User: How can a nanobody grip a patch of strands and loops where acidic and basic side chains mix with tyrosine, proline and small hydrophobic residues? The target is a DUF6916 family protein from uncultured Litoreibacter sp.

Target sequence: MFDFEPDHFEQIIGQQVLVSDGQNQLTLIVEDVKIRDKGPATSSLGAPATPSGFRQSFSVGLRGPVDPILPDRVCQMELPRFGVHELFISPYSADDAGTYYEIVFA

Starting nanobody: QVQLVESGGGLVQAGGSLRLSCAASGIIISNYIMAWYRQDPGKQRALVARIFKNGKTFYDDSVKGRFTISRDNAKNTVHLQMNSLKPEDTAVYYCNARERGYIDNYWGQGTQVTVSS

The predicted pose of the binder on its target:
Amino acid sequence: MFDFEPDHFEQIIGQQVLVSDGQNQLTLIVEDVKIRDKGPATSSLGAPATPSGFRQSFSVGLRGPVDPILPDRVCQMELPRFGVHELFISPYSADDAGTYYEIVFA
Amino acid sequence: QVQLVESGGGLVQAGGSLRLSCAASGIIISNYIMAWYRQDPGKQRALVARIFKNGKTFYDDSVKGRFTISRDNAKNTVHLQMNSLKPEDTAVYYCNARERGYIDNYWGQGTQVTVSS
């Protein structure tokens, strides 16, 4: 498993990510990276946990079209520079301009 | 401590209605993304309806037009109005609260909805 760090996503802010959940294919734009205090390393919704014992907790914000809205799930995501990964993505907001998603790394 | 307590489930005939309630304590629901999920035996929980902090809603296609999620911030309560119920709506329904940027979610204990033909 690739061990993501905040700077990996900071390198691709403003760039496109291709996302597939098997039924939908969308292009999302990486908007920001937010760094937080230490957090749990796992998710109850099936998102993969990092294998390291300690790391900086962070989240990546992404923007997508108004429709379709991806439900909470692990998606195949093609990341510039870093290839294809299965990451848990979840919408956190929506408005007339778009739907906004996050990937949370603990 | 955070607690989400669901109520309003039960047995109802097809075509009937139920109103589920989720009373929250230990959080202020206007700061959270609130949702209803359902769980069938042997399956993962599936999203039924969601209400974002700005009030915009999302519904699974199977319930659009029949279910309505709403939020009463004064009572710190989320509701799911379930109309035109069908036998396939039979499941345990869970209230969920999620804050942006955190993996941890808060879940209620679940409430059984059984729709008889």
């Amino acid at each position: 498993m690739f061990d993501f760090e905040p700077d990996h996503f900071e390198q691709i802010i403003g760039q496109q990510v291709l996302v597939s959940d098997g039924q939908n294919q969308l292009t999302l734009i990486v908007e920001d990276v937010k760094i937080r205090d230490k957090g749990p390393a796992t998710s109850s919704l099936g998102a993969p946990a990092t294998p390291s014992g300690f790391r900086q907790s962070f989240s990546v914000g992404l923007r997508g079209p108004v429709d379709p809205i991806l439900p909470d799930r692990v998606c195949q995501m093609e990341l510039p520079r870093f290839g294809v990964h299965e990451l848990f993505i979840s919408p956190y907001s929506a408005d007339d301009a778009g739907t906004y998603y996050e990937i949370v790394f603990a | 401590q955070v607690q989400l307590v669901e109520s309003g489930g039960g047995l109802v005939q097809a075509g009937g209605s139920l109103r589920l309630s989720c009373a929250a304590s230990g959080i202020i629901i206007s700061n959270y993304i609130m949702a209803w999920y359902r769980q069938d035996p042997g399956k993962q929980r599936a999203l039924v309806a969601r209400i974002f902090k700005n009030g915009k809603t999302f519904y699974d296609d199977s319930v659009k037009g029949r279910f309505t999620i709403s939020r009463d911030n004064a009572k710190n309560t989320v509701h799911l109005q379930m109309n035109s119920l069908k036998p396939e709506d039979t499941a345990v329904y869970y209230c969920n609260a999620r804050e942006r940027g955190y993996i941890d979610n808060y879940w209620g204990q679940g409430t059984q909805v059984t729709v008889s033909s």

Advisor: Each structure and effect I describe is computed, not measured. Numbering runs sequentially along each chain, without an antibody scheme, and mutations are always in the binder. Each candidate is compared with the baseline, the best design so far.

User: Any binding benefit from N54L, R100I, G101M and D104M together?

Advisor: None; they are a large predicted liability, with no reliable pose. In the baseline, CDR2's N54 hydrogen-bonds to the target's A94 backbone. In CDR3, R100 forms salt bridges with target D32 and E102, G101's backbone bonds to E102, and D104 has no steady contact. Hydrophobic side chains cannot replace the bonds of N54 and R100, a plausible cause.

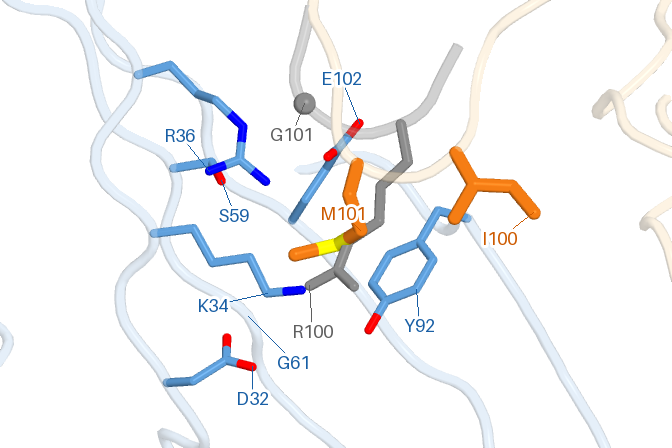
R100I and G101M near target D32, Y92 and E102, with old side chains gray, new ones orange and target residues blue. In every panel, a dashed line is a polar contact in that particular model; the text goes by what most predictions agree on, which may be fewer bonds.

User: Categorise I103V with D104S: affinity-enhancing, affinity-reducing or affinity-neutral.

Advisor: Affinity-neutral, as predicted, so the baseline stays. CDR3's I103 rests against target V104 and A106, while the shorter valine reaches only V104. Neither residue at binder position 104 makes steady contact. The A106 contact appears dispensable.

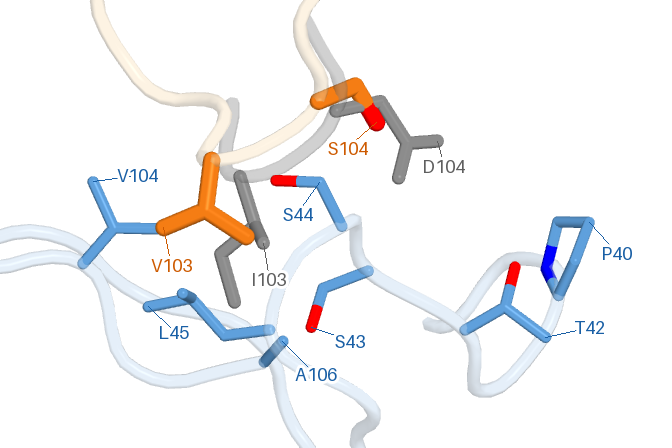
I103V and D104S with target V104, A106 and the stretch around S43.

User: Is K56R with I103A an improvement or a regression?

Advisor: A predicted improvement, and both mutations enter the baseline. CDR2's K56 only lies against target A94; arginine also reaches D95 and forms a salt bridge with D96. A103 just grazes target V104, and framework Y37 loses its hydrogen bond to target D72. Arginine's broad, charged tip plausibly suits this acidic edge, though neither mutation is tested alone.

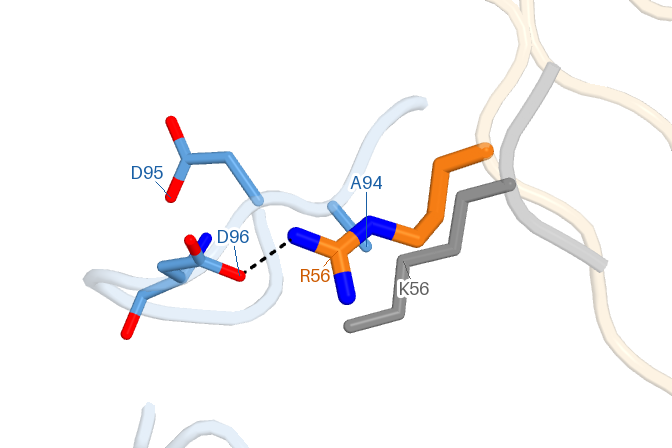
K56R beside target A94, D95 and D96.

User: Assume I33F and G101Y are introduced. Is binding predicted to drop?

Advisor: Yes, it is predicted to drop. CDR1's residue 33 contacts target Y92 either way. Y101 keeps the backbone bond to target E102 and adds packing against K34, R36 and S59. But the pose shifts: despite gains elsewhere, R100 loses its salt bridge to target D32, and CDR3's R98 its bond to the P91 backbone. The added bulk may displace better interactions.

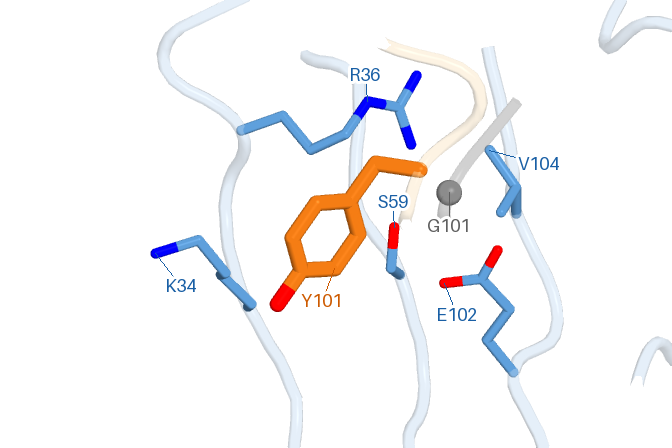
G101Y among target K34, R36, S59 and E102.

User: Do R50K, F52W, R100L and G101N weaken or strengthen the grip?

Advisor: They greatly weaken the modelled grip, leaving no dependable pose. In the baseline's CDR2, R50 pairs with target D72, and F52 covers the target strand from P91 to A94. Tryptophan might crowd that strand, and leucine cannot keep R100's salt bridges, but the four effects are inseparable.

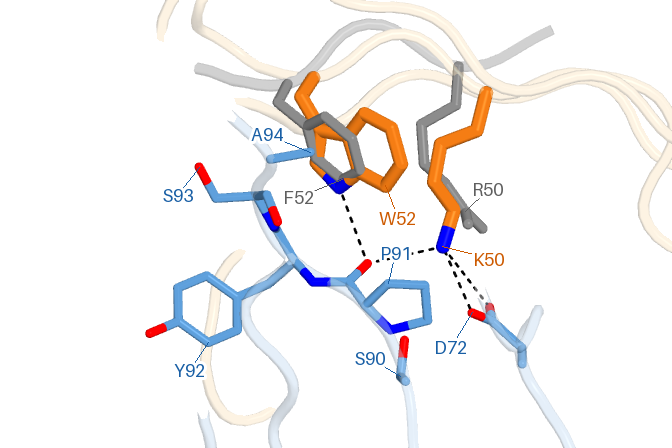
F52W and R50K near target D72 and P91 through A94.

User: Does binding gain anything from F52T, R56K, G101L and Y102D?

Advisor: No, the predicted loss is large, and the placement becomes uncertain. Threonine lacks F52's broad ring, and residue 56 reverts to the lysine that earlier missed target D96. G101L adds bulk beside a backbone bond, while CDR3's Y102 gives up the ring resting on target R36. Any could contribute.

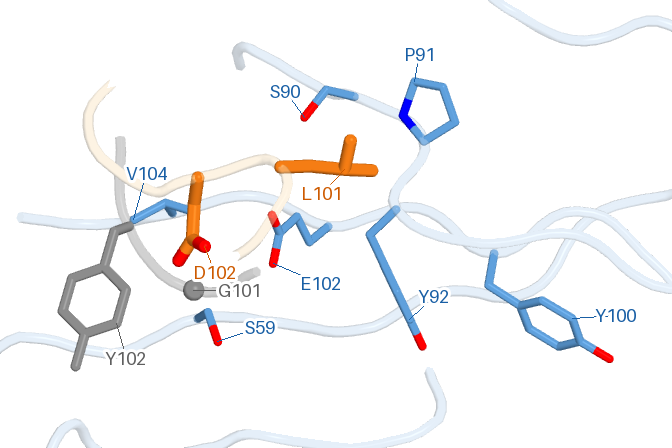
G101L and Y102D, laid onto the earlier design's pose, near target S59, Y92, E102 and V104.

User: How would you categorise I33L with R98W?

Advisor: Strongly affinity-reducing in the prediction, with no trustworthy pose. The baseline's I33 sits against target Y92, while R98 bonds to the P91 backbone and pairs with E102. Leucine is the milder change, so I suspect the bulky, uncharged tryptophan, without proof.

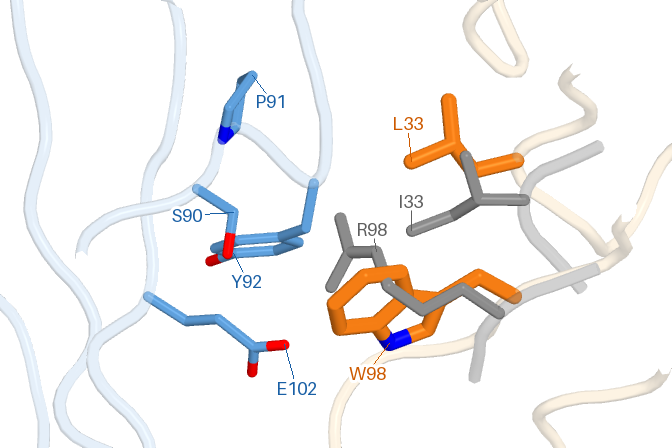
R98W and I33L near target S90, P91, Y92 and E102.

User: Are R56L and R98F a step forward or back?

Advisor: A long step back for predicted binding, and no convincing pose emerges. The binder loses the arginines that pair with target D96 and E102. Hydrophobic replacements offer those carboxylates no charge partner, which may explain the result.

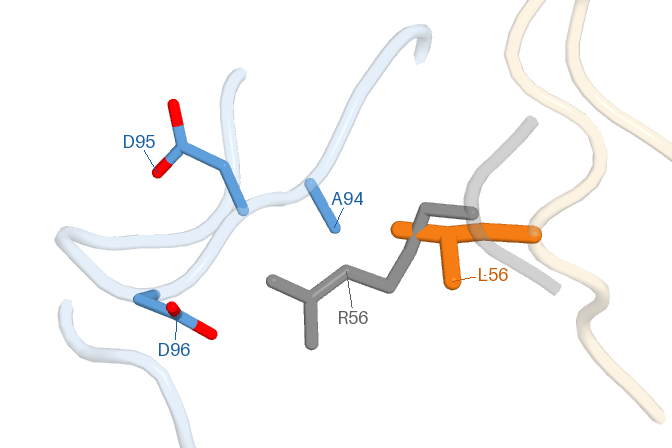
R56L beside target A94, D95 and D96.

User: Suppose R100K and Y102F are made. Is binding expected to fall?

Advisor: Yes, it is expected to fall sharply. K100 still lies against target Y92 and E102, but loses arginine's salt bridges to D32 and E102 and its hydrogen bond to Y92. F102 rests on target R36 just as tyrosine does. This suggests positive charge is insufficient at 100: arginine's flat guanidinium group can engage several partners at once.

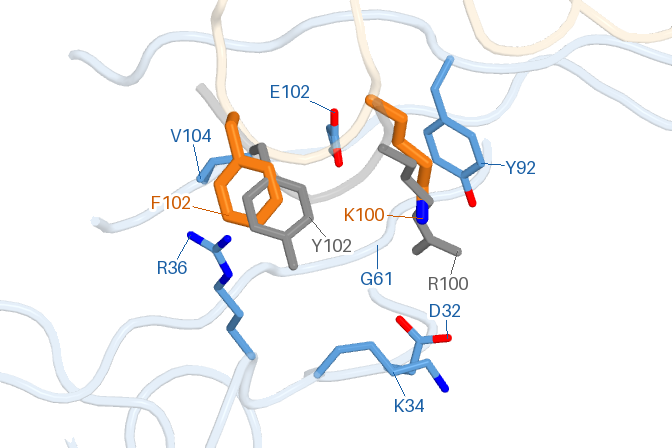
R100K and Y102F with target D32, R36, Y92 and E102.

User: Do R100F and Y102N loosen or tighten the hold?

Advisor: They loosen the predicted hold considerably, and the pose is unresolved. Phenylalanine is flat like R100's tip, but offers target D32 and E102 neither charge nor hydrogen bonds. Asparagine also removes the binder's ring from target R36, so the blame may be shared.

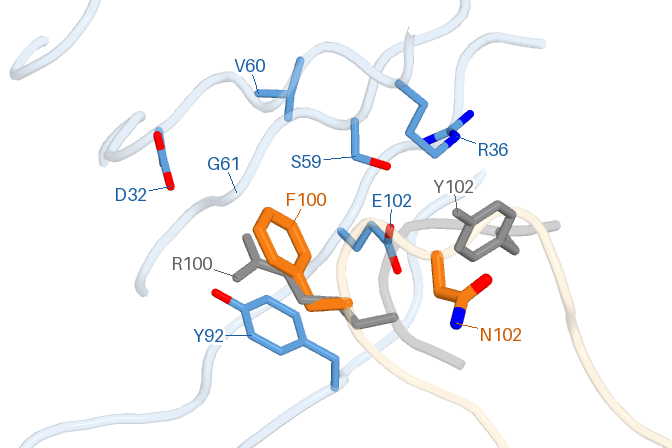
R100F and Y102N near target D32, R36, Y92 and E102.

User: Any benefit from F52T with N54Y?

Advisor: None; this is a major predicted liability, without a credible pose. The baseline's F52 spans target P91 to A94, and N54 bonds to the A94 backbone. A ring at 54 apparently cannot make up for losing both the ring at 52 and that amide.

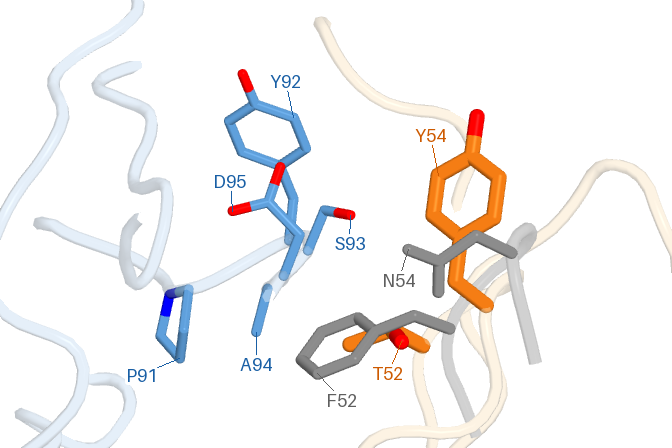
F52T and N54Y along target P91 through D95.

User: Which affinity category fits F58M with N105S?

Advisor: Affinity-enhancing, by prediction, and both are carried forward. CDR2's F58 touches target I69, whereas methionine reaches both I69 and P91. Its flexible chain may fit between these nonpolar residues better than a rigid ring. CDR3's residue 105 has no steady contact either way, though an indirect contribution remains possible.

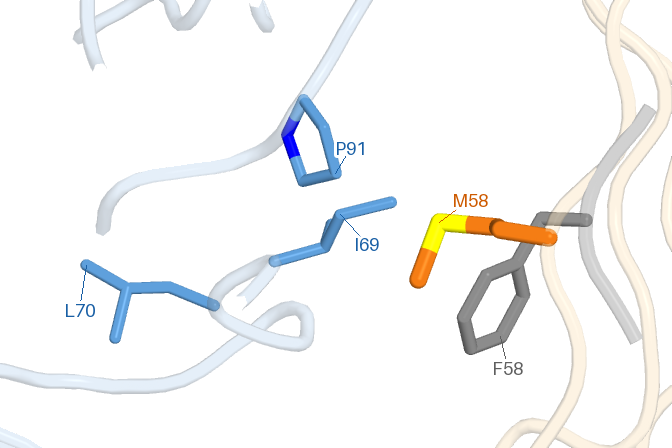
F58M beside target I69, L70 and P91.

User: Is a candidate with I28T, I29V, R50K and E99Q an improvement or a regression?

Advisor: An improvement in predicted binding, so all four join the baseline. K50 keeps arginine's salt bridge with target D72 and adds hydrogen bonds to S90 and the P91 backbone, while binder R98 loses its bonds to S90 and E102. CDR1's residues 28 and 29 make no steady contact, and CDR3's residue 99 only brushes target E102, before and after. Lysine's compact tip may suit this polar cluster, but its earlier appearance in a losing candidate shows it guarantees nothing.

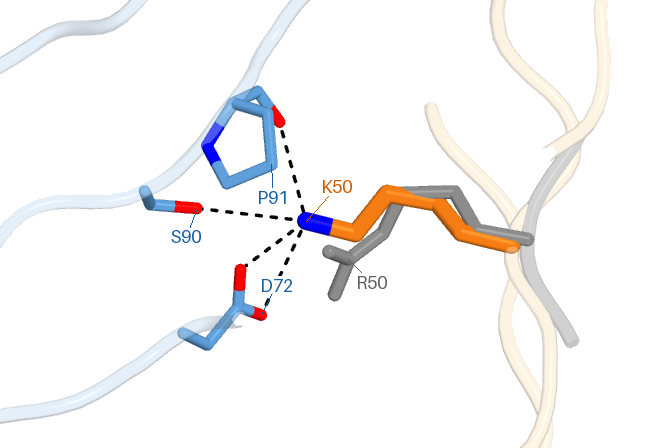
R50K among target D72, S90 and P91.

User: With K50M and F52H, is binding predicted to drop?

Advisor: Yes, the predicted drop is steep. M50 lies against target P91 and Y92 but makes none of lysine's polar bonds. H52 covers only Y92 and S93, less than phenylalanine does. The pose shifts, and although new contacts form, binder N54 and R56 lose their bonds to target A94 and D96. Positions 50 and 52 may together hold CDR2 in register.

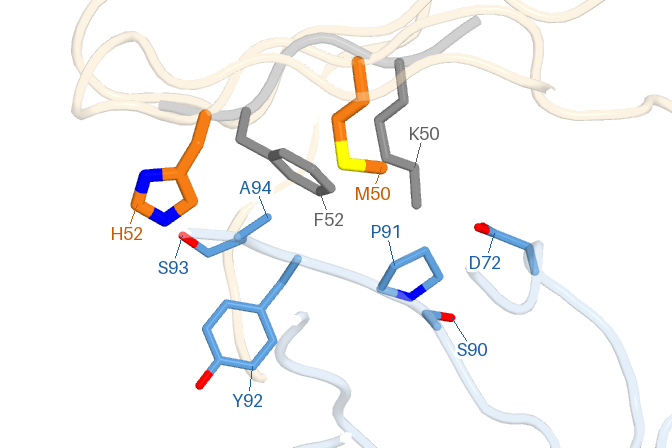
F52H and K50M near target D72 and S90 through A94.

User: Do F52L, R56T, R98L and R100N weaken or strengthen the grip?

Advisor: They weaken it severely in the model, which finds no reliable pose. R98 now merely grazes target S90. The likelier costs are losing F52's ring, R56's salt bridge to target D96, and R100's bridges to D32 and E102.

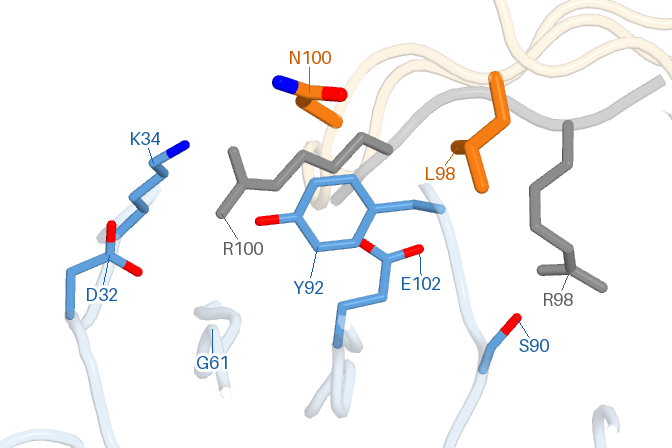
R100N and R98L near target D32, S90, Y92 and E102.

User: Any binding benefit from I33V, K50L, M58L and G101L?

Advisor: No, a large predicted penalty. V33 still meets target Y92, but L50 hardly reaches P91 and loses lysine's polar bonds. L58 keeps target I69 and trades P91 for P71. L101 retains the backbone bond and adds contact with target R36 and S59. The pose shifts, moving binder R56 from target D96 to D67. The extra packing seems a poor exchange for the original charge pairs.

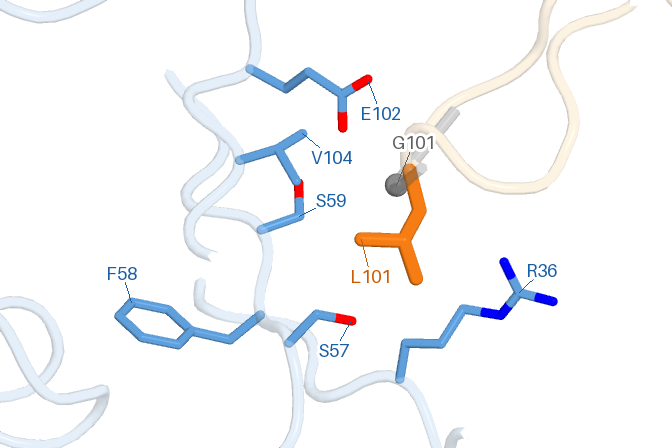
G101L near target R36, S59, E102 and V104.

User: Categorise N54G with R56T.

Advisor: Strongly affinity-reducing, as computed. G54 loses asparagine's bond to the target's A94 backbone. T56 supplies its own bond to that backbone and rests against A94, but gives up arginine's contact with D95 and salt bridge with D96. One short polar side chain apparently cannot do both jobs.

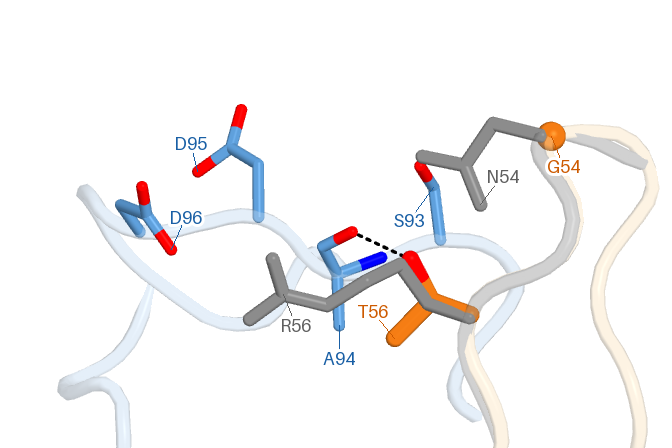
R56T and N54G beside target S93 through D96.

User: Do R98V, R100L, G101P and Y102S improve on the baseline or regress?

Advisor: They are a large predicted regression, in a different pose. L100 abandons target D32 and E102 for I69, P91 and S93. P101 bonds to the backbone of target D72 instead of E102. V98 and S102 make only glancing contacts, like the residues they replace. Without R100's bridges and G101's flexibility, CDR3 seems to lose its original seat.

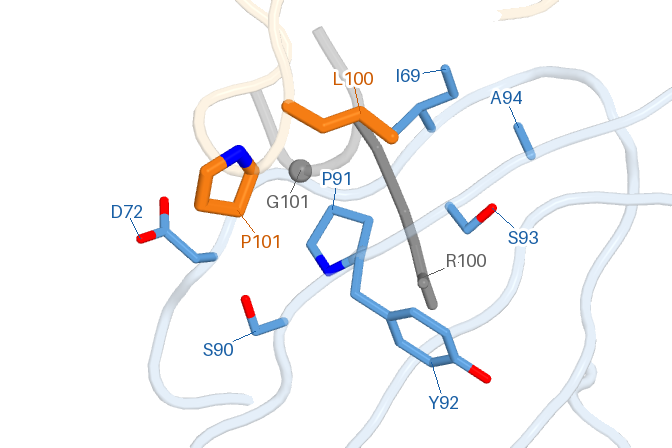
R100L and G101P, with the old binder laid onto the new pose, near target I69, D72, P91 and S93.

User: Assume N31D, K50R, R56G and Y102D. Is binding expected to drop?

Advisor: Yes, it is expected to drop. R50 keeps the bonds to target D72 and the P91 backbone but loses S90, and G56 gives up D95 and D96. CDR1's residue 31 has no steady contact either way. D102 gains a salt bridge with target R36, and binder R98 regains bonds to S90, P91 and E102. Those gains apparently fail to offset the CDR2 losses.

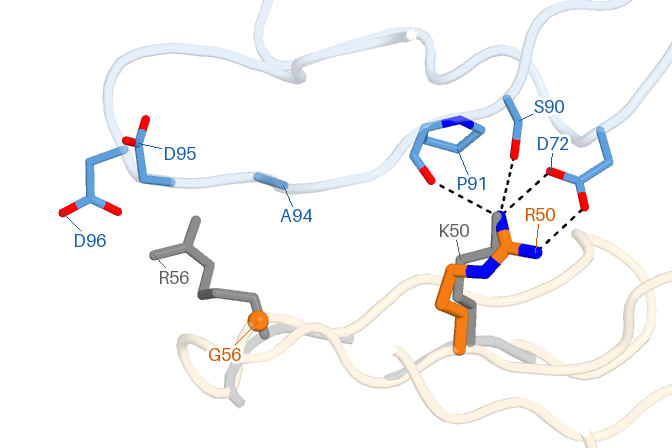
K50R and R56G near target D72, S90, P91 and D96.

User: Which design is best overall, and what does this target want?

Advisor: The best carries I28T, I29V, R50K, K56R, F58M, E99Q, I103A and N105S. Its predicted binding is far better than the start's, with a confidently modelled interface.

Final sequence: QVQLVESGGGLVQAGGSLRLSCAASGITVSNYIMAWYRQDPGKQRALVAKIFKNGRTMYDDSVKGRFTISRDNAKNTVHLQMNSLKPEDTAVYYCNARQRGYADSYWGQGTQVTVSS

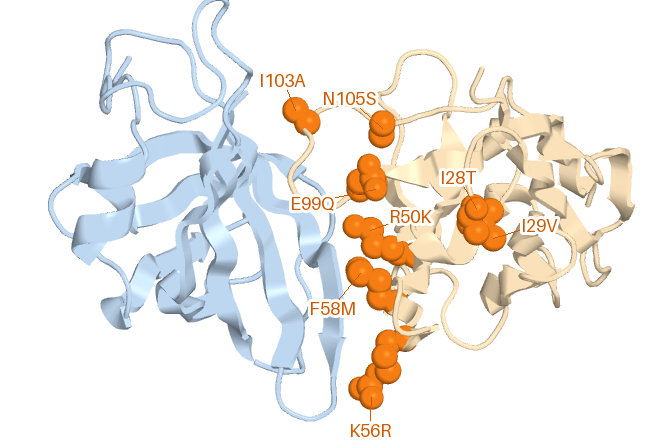
The final complex, with the target pale blue, the binder pale orange and side chains that differ from the start as orange spheres.

The predictions favor well-placed positive groups facing the target's acids: arginine at binder position 100 for D32 and E102, arginine at 56 for D96, and lysine at 50 for D72, S90 and the P91 backbone.

Around them, they favor nonpolar cover for the target strand from P91 to A94: phenylalanine at binder 52, isoleucine at 33 against Y92, and methionine at 58 between I69 and P91. Binder N54 and G101 supply hydrogen bonds to the target's A94 backbone and E102. In the framework, Y37 bonds to target D72 and L47 rests on P71. Binder position 103 tolerates smaller side chains.

Since mutations come in groups, these individual preferences are inferences. The predictions argue against making the binder's charged anchors hydrophobic, treating lysine and arginine as interchangeable, replacing F52 or enlarging G101. Extra contacts seem to count for little when they cost the salt bridges that hold the pose.